The target is the periplasmic heavy metal sensor from Chlorobiales, possibly a single domain of it.

Target sequence: MKRIIFFSWLCLIAALPVQAQERTREGLDWTIQQLSARLKLTPEQEKKIEAIIYDTQEALKKDRESAEGNRWALMRAWRERIQEMDAKIESELQDEQKALYEELKKERRERMMQRIRERRGE

Starting minibinder sequence: SDSESREKVNEIFMELAEAFYDVDPDDEDEDEFKKEFERLQKRLAKKYGISEEDVEKIFDLLIDFFFKYPLDL

Structure prediction before any mutation:
Amino acid sequence: MKRIIFFSWLCLIAALPVQAQERTREGLDWTIQQLSARLKLTPEQEKKIEAIIYDTQEALKKDRESAEGNRWALMRAWRERIQEMDAKIESELQDEQKALYEELKKERRERMMQRIRERRGE
Amino acid sequence: SDSESREKVNEIFMELAEAFYDVDPDDEDEDEFKKEFERLQKRLAKKYGISEEDVEKIFDLLIDFFFKYPLDL
Repeated sequence: MKRIIFFSWLCLIAALPVQAQERTREGLDWTIQQLSARLKLTPEQEKKIEAIIYDTQEALKKDRESAEGNRWALMRAWRERIQEMDAKIESELQDEQKALYEELKKERRERMMQRIRERRGE
Repeated sequence: SDSESREKVNEIFMELAEAFYDVDPDDEDEDEFKKEFERLQKRLAKKYGISEEDVEKIFDLLIDFFFKYPLDL
């Protein structure tokens, strides 16, 4: 009885990383589509920016593990990674696209605040 | 009431998020951050009539939220 339940529970745990990976990839595809539409990215720019965002997501996963729950380390890592990502993305953009990206960066704070408000209903 | 409690938590969330966005990783060290954050937690606990531990739990949820949705533009 316990061995069967324990084994079934382990199978569910083992499946979580795969499911999380698939959701991360779908979210990245959505993010790239939104960026491309707003910034009018070329296919070459899309590919480079997708790689930059993917690398940032992977770095944040490692930073979260390394911080071991230290709140300052987590907040600092998040801020530094987003700033690095923004700089790398901007380096791939032309001047008109950079101006549009600045508008997206200003909206990031408000979108985050809106999601915080929506989460309270859960 | 439950409505008042949710509004209280939301307001605390917003104040903590504002503080989170005001952190400059180039200008602050860990000790300064801890002191400033401790002052903020005490102020929020007193303002909203909850424990400092409850403010910390709300902050931990905010951090989890930021790391779960870091790149939604």

All structures and effects described here were computed, and none rests on a binding measurement.

The first design carried Y69W and ranked about level with the starting sequence. Tyr69, in the binder's C-terminal loop, had rested against target Arg115. The larger indole kept that contact and reached target Gly27, while the salt bridge from binder Glu18 to target Arg109 disappeared. The extra aromatic surface brought no net benefit, and the starting sequence remained the current lead.

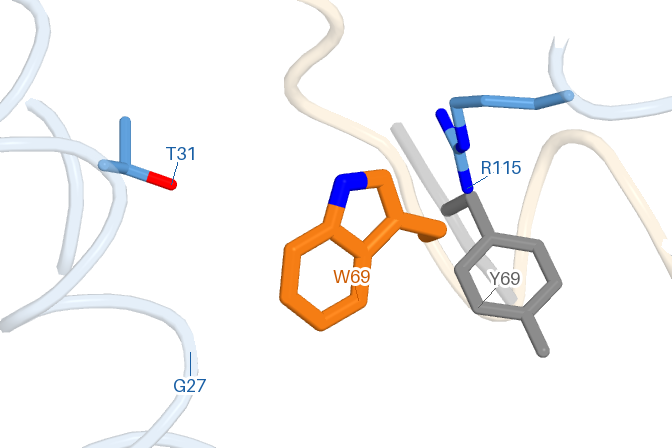
Y69W near target Gly27, Thr31 and Arg115, with the old side chain in gray, the new one in orange and target residues in blue. Only one of the repeated predictions is pictured each time, with dashes for its possible hydrogen bonds; some don't hold up in repeat predictions, and the text doesn't count them.

M14Y, in the binder's first helix, left computed binding essentially unchanged. Met14 had lain against target Met113 and Arg117; tyrosine kept both, added Ile116 and hydrogen-bonded to Arg117. The bridge from binder Glu18 to target Arg109 was again absent. The site evidently had room for a ring without rewarding it, and methionine stayed.

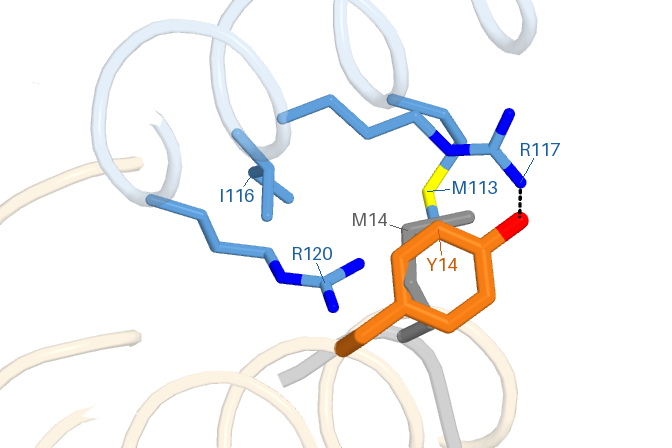
M14Y beside target Met113, Ile116, Arg117 and Arg120.

With D72G, computed binding went up sharply, and this design became the current lead. In the binder's C-terminal loop, Asp72 had made a salt bridge to target Arg115 and a backbone hydrogen bond to Arg111, whereas glycine only grazed that region. Elsewhere, binder Tyr21 gained a hydrogen bond to the backbone of target Arg109, and binder Val23 and Pro25 settled against target Met75, although the salt bridges of binder Glu18 and Asp60 were lost. Glycine can adopt backbone angles that other residues cannot, so a freer tail may have let the whole binder seat better.

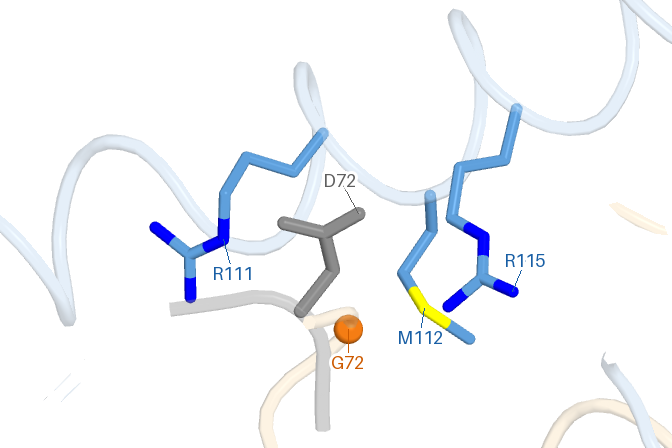
D72G next to target Arg111, Met112 and Arg115.

The neighbouring substitution L71F was expected to give a weaker binder and was not kept. Leu71 had sat among target Ile53, Met85 and Tyr101, with its backbone hydrogen-bonded to Arg111. Phenylalanine extended the contacts to target Thr31, Leu35 and Ile89, but that hydrogen bond went, as did those of binder Tyr21, Gln41 and Asp60 to target Arg109, Arg71 and Arg64, respectively. The pocket is largely hydrophobic, yet a rigid ring was perhaps too bulky to enter without shifting the binder.

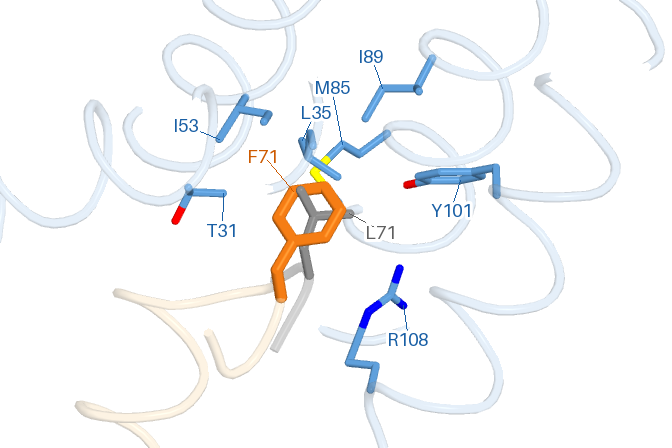
L71F among target Thr31, Leu35, Ile53, Met85, Ile89 and Tyr101.

K68R, at the end of the binder's third helix, ranked better and was carried forward. Lysine and arginine made the same backbone hydrogen bond to target Gln57, and the only other difference was that binder Glu56 no longer leaned on target Arg71. Arginine keeps the positive charge and spreads it over a broader group, but the contacts did not explain the gain.

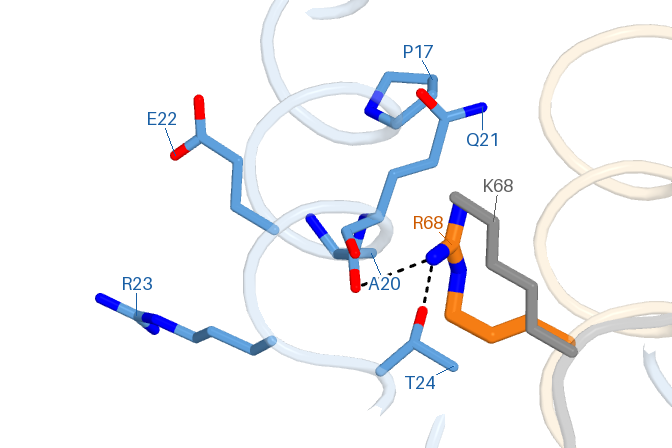
K68R with the target stretch that includes Gln21, Glu22 and Arg23.

F67Y underperformed the current lead in silico by a wide margin. Phe67, in the third helix, was nestled among target Leu60, Arg64, Leu74 and Trp78. Tyrosine kept these neighbours and hydrogen-bonded to the backbone of Leu74, but binder Phe20 lost target Leu74 and binder Pro25 lost target Met75. Burying a hydroxyl means stripping it of water, and here it probably also disturbed the surrounding packing, costs that the new hydrogen bond did not repay. Phenylalanine stayed.

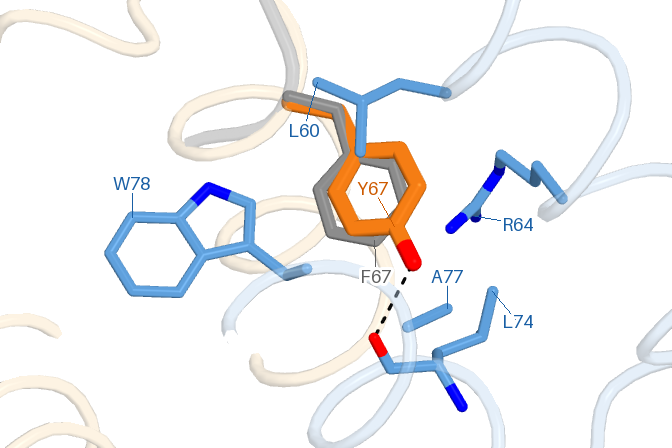
F67Y among target Leu60, Arg64, Leu74, Ala77 and Trp78.

Reversing a charge near the start of the first helix, with R6E, made no real difference to the ranking. Arg6 had lain against target Trp9, which glutamate only brushed, and binder Phe59 picked up target Leu74. Arginine often stacks well on tryptophan, but this pairing seemed to contribute little. The current lead stood.

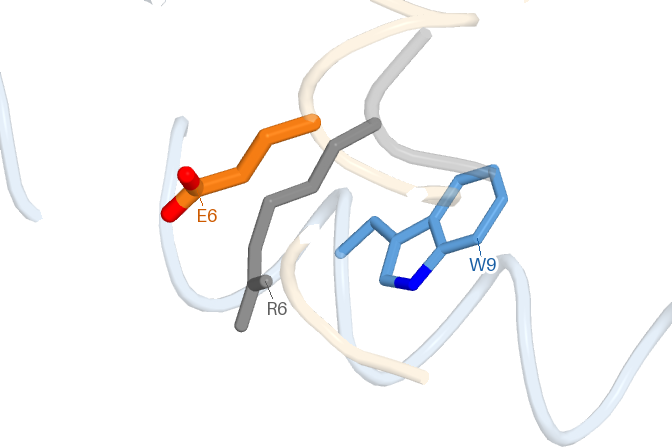
R6E beside target Trp9.

Computed binding went down steeply with F33I, which was discarded. From the binder's second helix, Phe33 had spanned target Arg71, Trp72 and Met75, while isoleucine reached only Trp72. Binder Phe37 and Phe59 took up contact with Met75, but binder Phe20 lost target Leu74, and binder Ser5 and Val9 came away from target Trp9. A short, branched side chain apparently could not stand in for a flat ring across this surface.

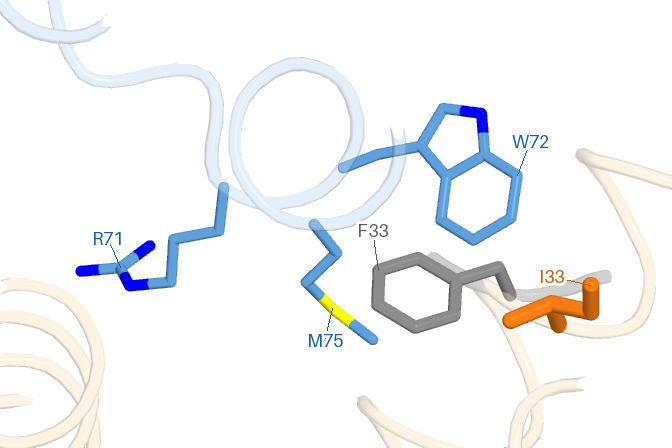
F33I facing target Arg71, Trp72 and Met75.

The combination M14L/A17G/K34Q outperformed the current lead in silico and replaced it. In the first helix, Leu14 touched target Met113 and Ile116 just as methionine had, and Gly17 gave up most of alanine's contact with Met113. In the second helix, Lys34 had hardly reached target Asn70, whereas Gln34 hydrogen-bonded to both Asn70 and Arg71. Binder Phe59 also gained target Leu74. A neutral amide plausibly suits the neighbourhood of an arginine better than another positive charge, but the substitutions came together and none could be credited individually.

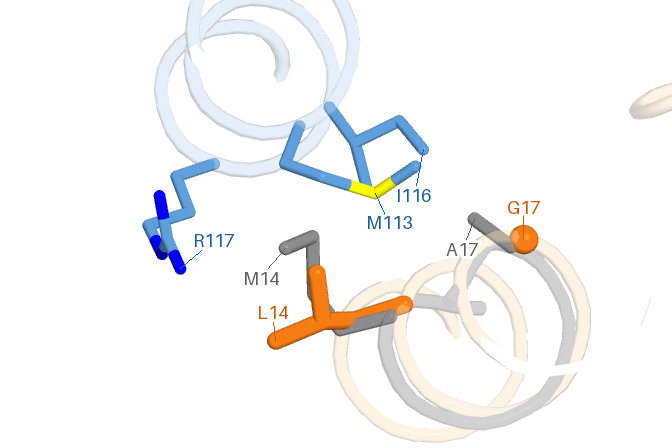
M14L and A17G alongside target Met113, Ile116 and Arg117.

Y21M ranked worse and was set aside. Tyr21, near the end of the first helix, had been surrounded by target Trp78, Arg109, Met112 and Met113 and was hydrogen-bonded to the backbone of Arg109. Methionine retained the main-chain hydrogen bond to target Arg79, but lost Met112 and the bond to Arg109. Hydrophobic character alone seemed insufficient where tyrosine offered both a ring and a polar tip.

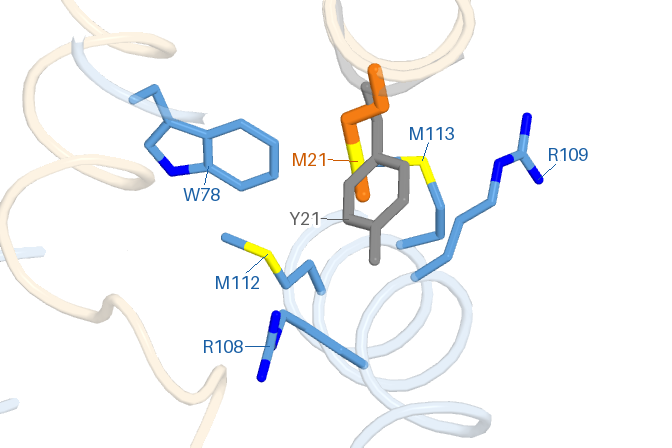
Y21M among target Trp78, Arg108, Arg109, Met112 and Met113.

The F33M design was expected to be a weaker binder than the current lead, so Phe33 stayed. The ring had been lying against target Arg71 and Trp72; methionine held Trp72 and reached Met75 but let go of Arg71, and neighbouring binder Gln34 lost its hydrogen bond to target Asn70. Isoleucine had also missed Arg71, which suggested that an aromatic face was what engaged the arginine and tryptophan together.

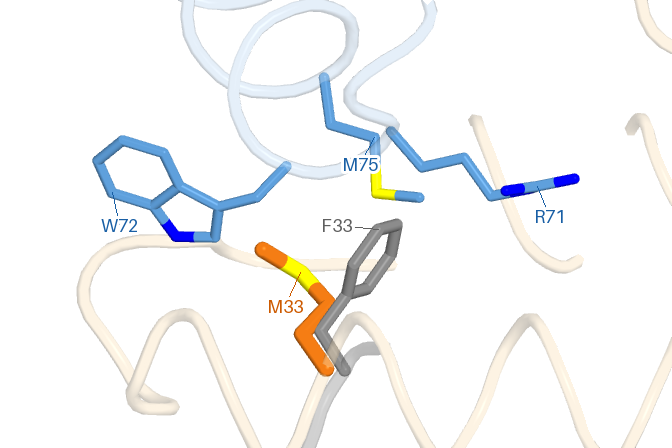
F33M facing target Arg71, Trp72 and Met75.

D2L, at the binder's N-terminus, neither raised nor lowered computed binding appreciably. Asp2 had no persistent partner on the target. Leucine found target Trp9, and binder Arg68 came against target Gln21, but a hydrophobic contact from a presumably mobile chain end appeared to be worth little. It was not adopted.

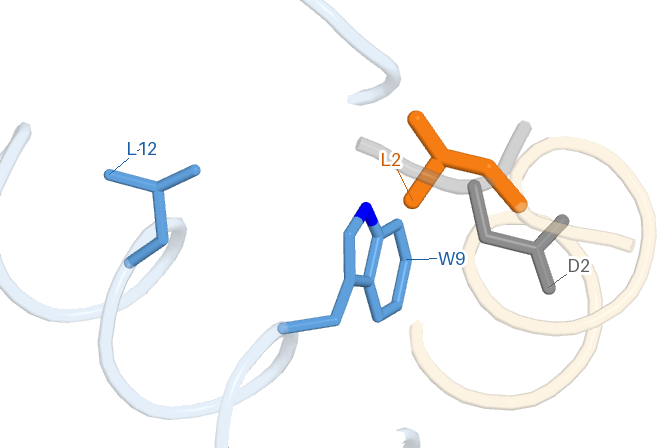
D2L near target Trp9 and Leu12.

P25A ranked far worse and was dropped. Pro25, in the loop between the binder's first and second helices, had rested on target Met75 and Arg79, while alanine touched Trp72 instead. Binder Val23 lost target Met75, Phe20 lost target Leu74, and Tyr21 lost its hydrogen bond to target Arg109. New contacts, including a restored salt bridge from binder Glu18 to Arg109, did not compensate. Proline restricts the backbone, and it probably held this loop in a shape that also positioned the residues before it.

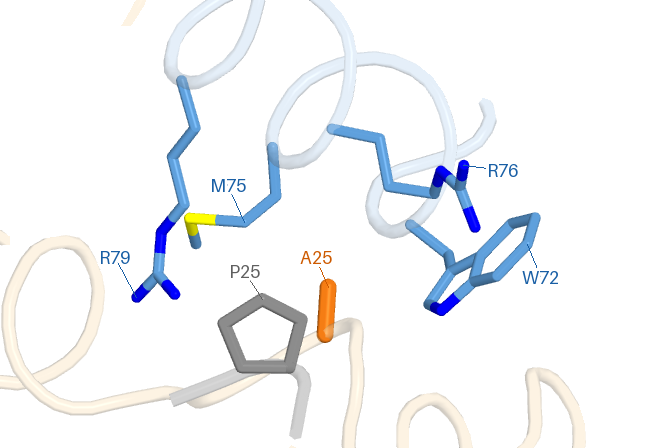
P25A near target Trp72, Met75, Arg76 and Arg79.

Computed binding also went down with F20H, and the current lead was retained. Phe20, in the first helix, had covered target Leu74, Met75 and Trp78, whereas histidine made only glancing contact with Met75 and Trp78. The hydrogen bonds from binder Tyr21 to target Arg109 and from binder Gln34 to target Asn70 were lost too. The smaller, more polar imidazole was likely a poor match for this greasy patch.

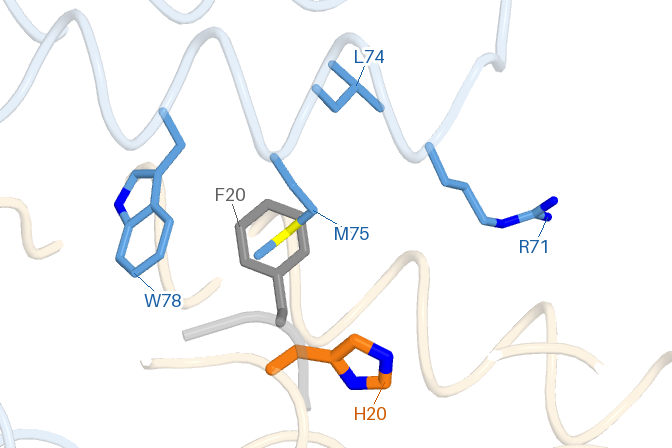
F20H opposite target Arg71, Leu74, Met75 and Trp78.

L14I performed about the same as the current lead in silico. Isoleucine kept leucine's contacts with target Met113 and Ile116 and added Arg117, while binder Glu18 regained its salt bridge to target Arg109 and binder Tyr21 traded target Met113 for Arg108. Together with the earlier tyrosine, this suggested that position 14 accepted hydrophobic side chains of varied shape. Leucine stayed.

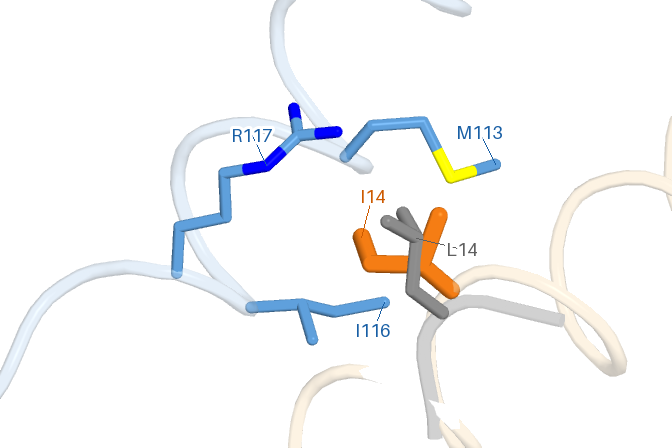
L14I beside target Met113, Ile116 and Arg117.

E56N, in the third helix, left the ranking effectively unmoved and was not kept. Glu56 had formed a salt bridge with target Arg71, which the shorter, neutral asparagine scarcely reached, and no other contacts changed. Salt bridges open to water often contribute little, and that may have been the case here.

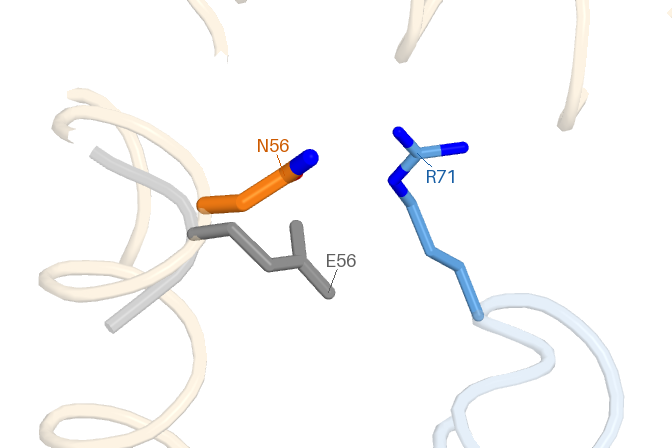
E56N near target Arg71.

D54Q/F65K/L71I ranked on a par with the current lead and did not displace it. In the third helix, position 54 lost its faint contact with target Phe6. Phe65 had touched target Met112, Arg115 and Ile116; lysine kept only Met112 but hydrogen-bonded to the backbone of Gln114. In the tail, Ile71 kept target Ile53 and Met85, exchanged Tyr101 for Thr31 and Leu35, and lost the backbone hydrogen bond to Arg111. Binder Glu7 gained a salt bridge to target Arg115, while binder Tyr21 lost its bond to target Arg109. Each substitution may have been tolerated, or gains and losses may have cancelled.

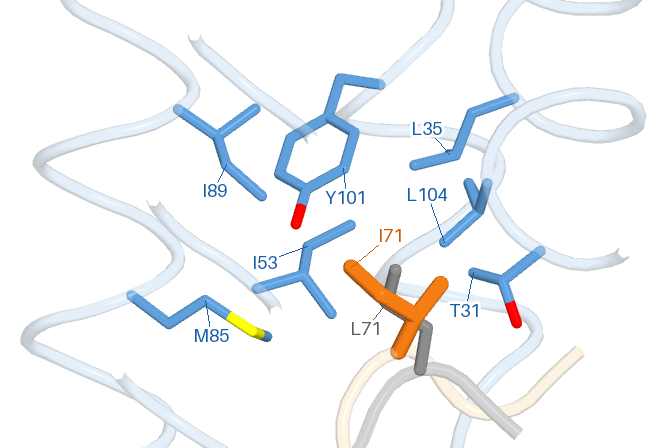
L71I among target Thr31, Leu35, Ile53, Met85, Ile89 and Tyr101.

With D2Y, computed binding stayed about where it was. Tyrosine lay against target Leu12, where aspartate had made no lasting contact. As with leucine at this position, adding a contact at the binder's N-terminus brought no evident advantage, and Asp2 remained.

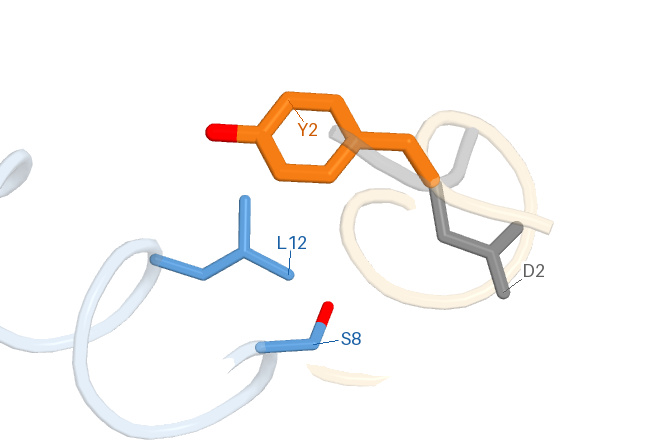
D2Y near target Ser8 and Leu12.

Y21Q was expected to be a much weaker binder and was rejected. Glutamine still touched target Trp78, Arg109 and Met112 and kept the main-chain hydrogen bond to Arg79, but it lost Met113 and tyrosine's bond to the Arg109 backbone. Binder Phe66 also lost its backbone hydrogen bond to target Trp78. Methionine had at least supplied a nonpolar surface, so the larger penalty may have come from placing an amide among tryptophan and methionine side chains.

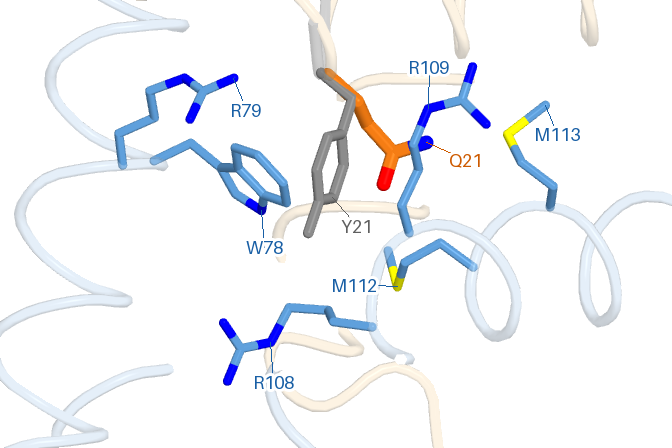
Y21Q among target Trp78, Arg79, Arg108, Arg109, Met112 and Met113.

The best design overall was the one reached with M14L/A17G/K34Q, which also carried K68R and D72G. It ranked far better than the starting sequence, and its interface was predicted with confidence.

Final sequence: SDSESREKVNEIFLELGEAFYDVDPDDEDEDEFQKEFERLQKRLAKKYGISEEDVEKIFDLLIDFFFRYPLGL

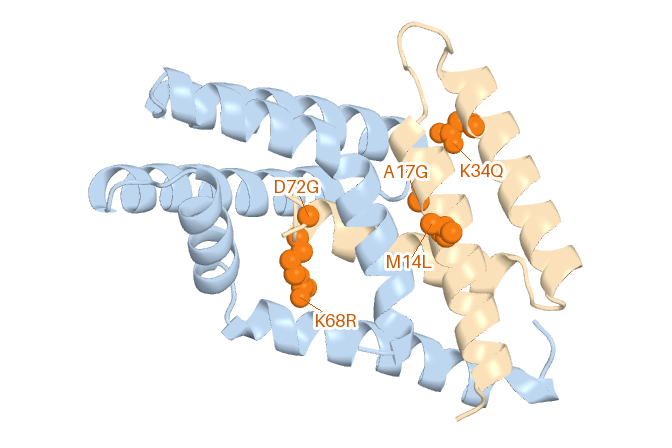
The whole final complex, with the target in pale blue, the binder in pale orange and the side chains that differ from the start as orange spheres.

For this target, the predictions favored a close aromatic fit around its helix bearing Arg71, Trp72, Leu74, Met75 and Trp78. That meant phenylalanine at binder positions 20, 33 and 67, proline at 25 to shape the loop over target Met75 and Arg79, and tyrosine at 21 to sit between target Trp78 and Met112 while hydrogen-bonding to the Arg109 backbone. Toward the binder's C-terminus they favored arginine at 68, leucine over phenylalanine at 71 in the pocket lined by target Ile53 and Met85, and above all glycine at 72. Glutamine at 34, bonding to target Asn70 and Arg71, belonged to a favored combination but was never tested alone.

The changes predicted to be costly were added polarity at binder positions 20, 21 and 67, loss of the ring at 21, 25 or 33, and extra bulk at 71. Positions 2, 6, 14, 56 and 69 were tolerant of the substitutions tried. Although the target surface is rich in arginine, individual salt bridges were a poor guide to computed binding, which depended more on keeping the aromatic core and its supporting loop well seated.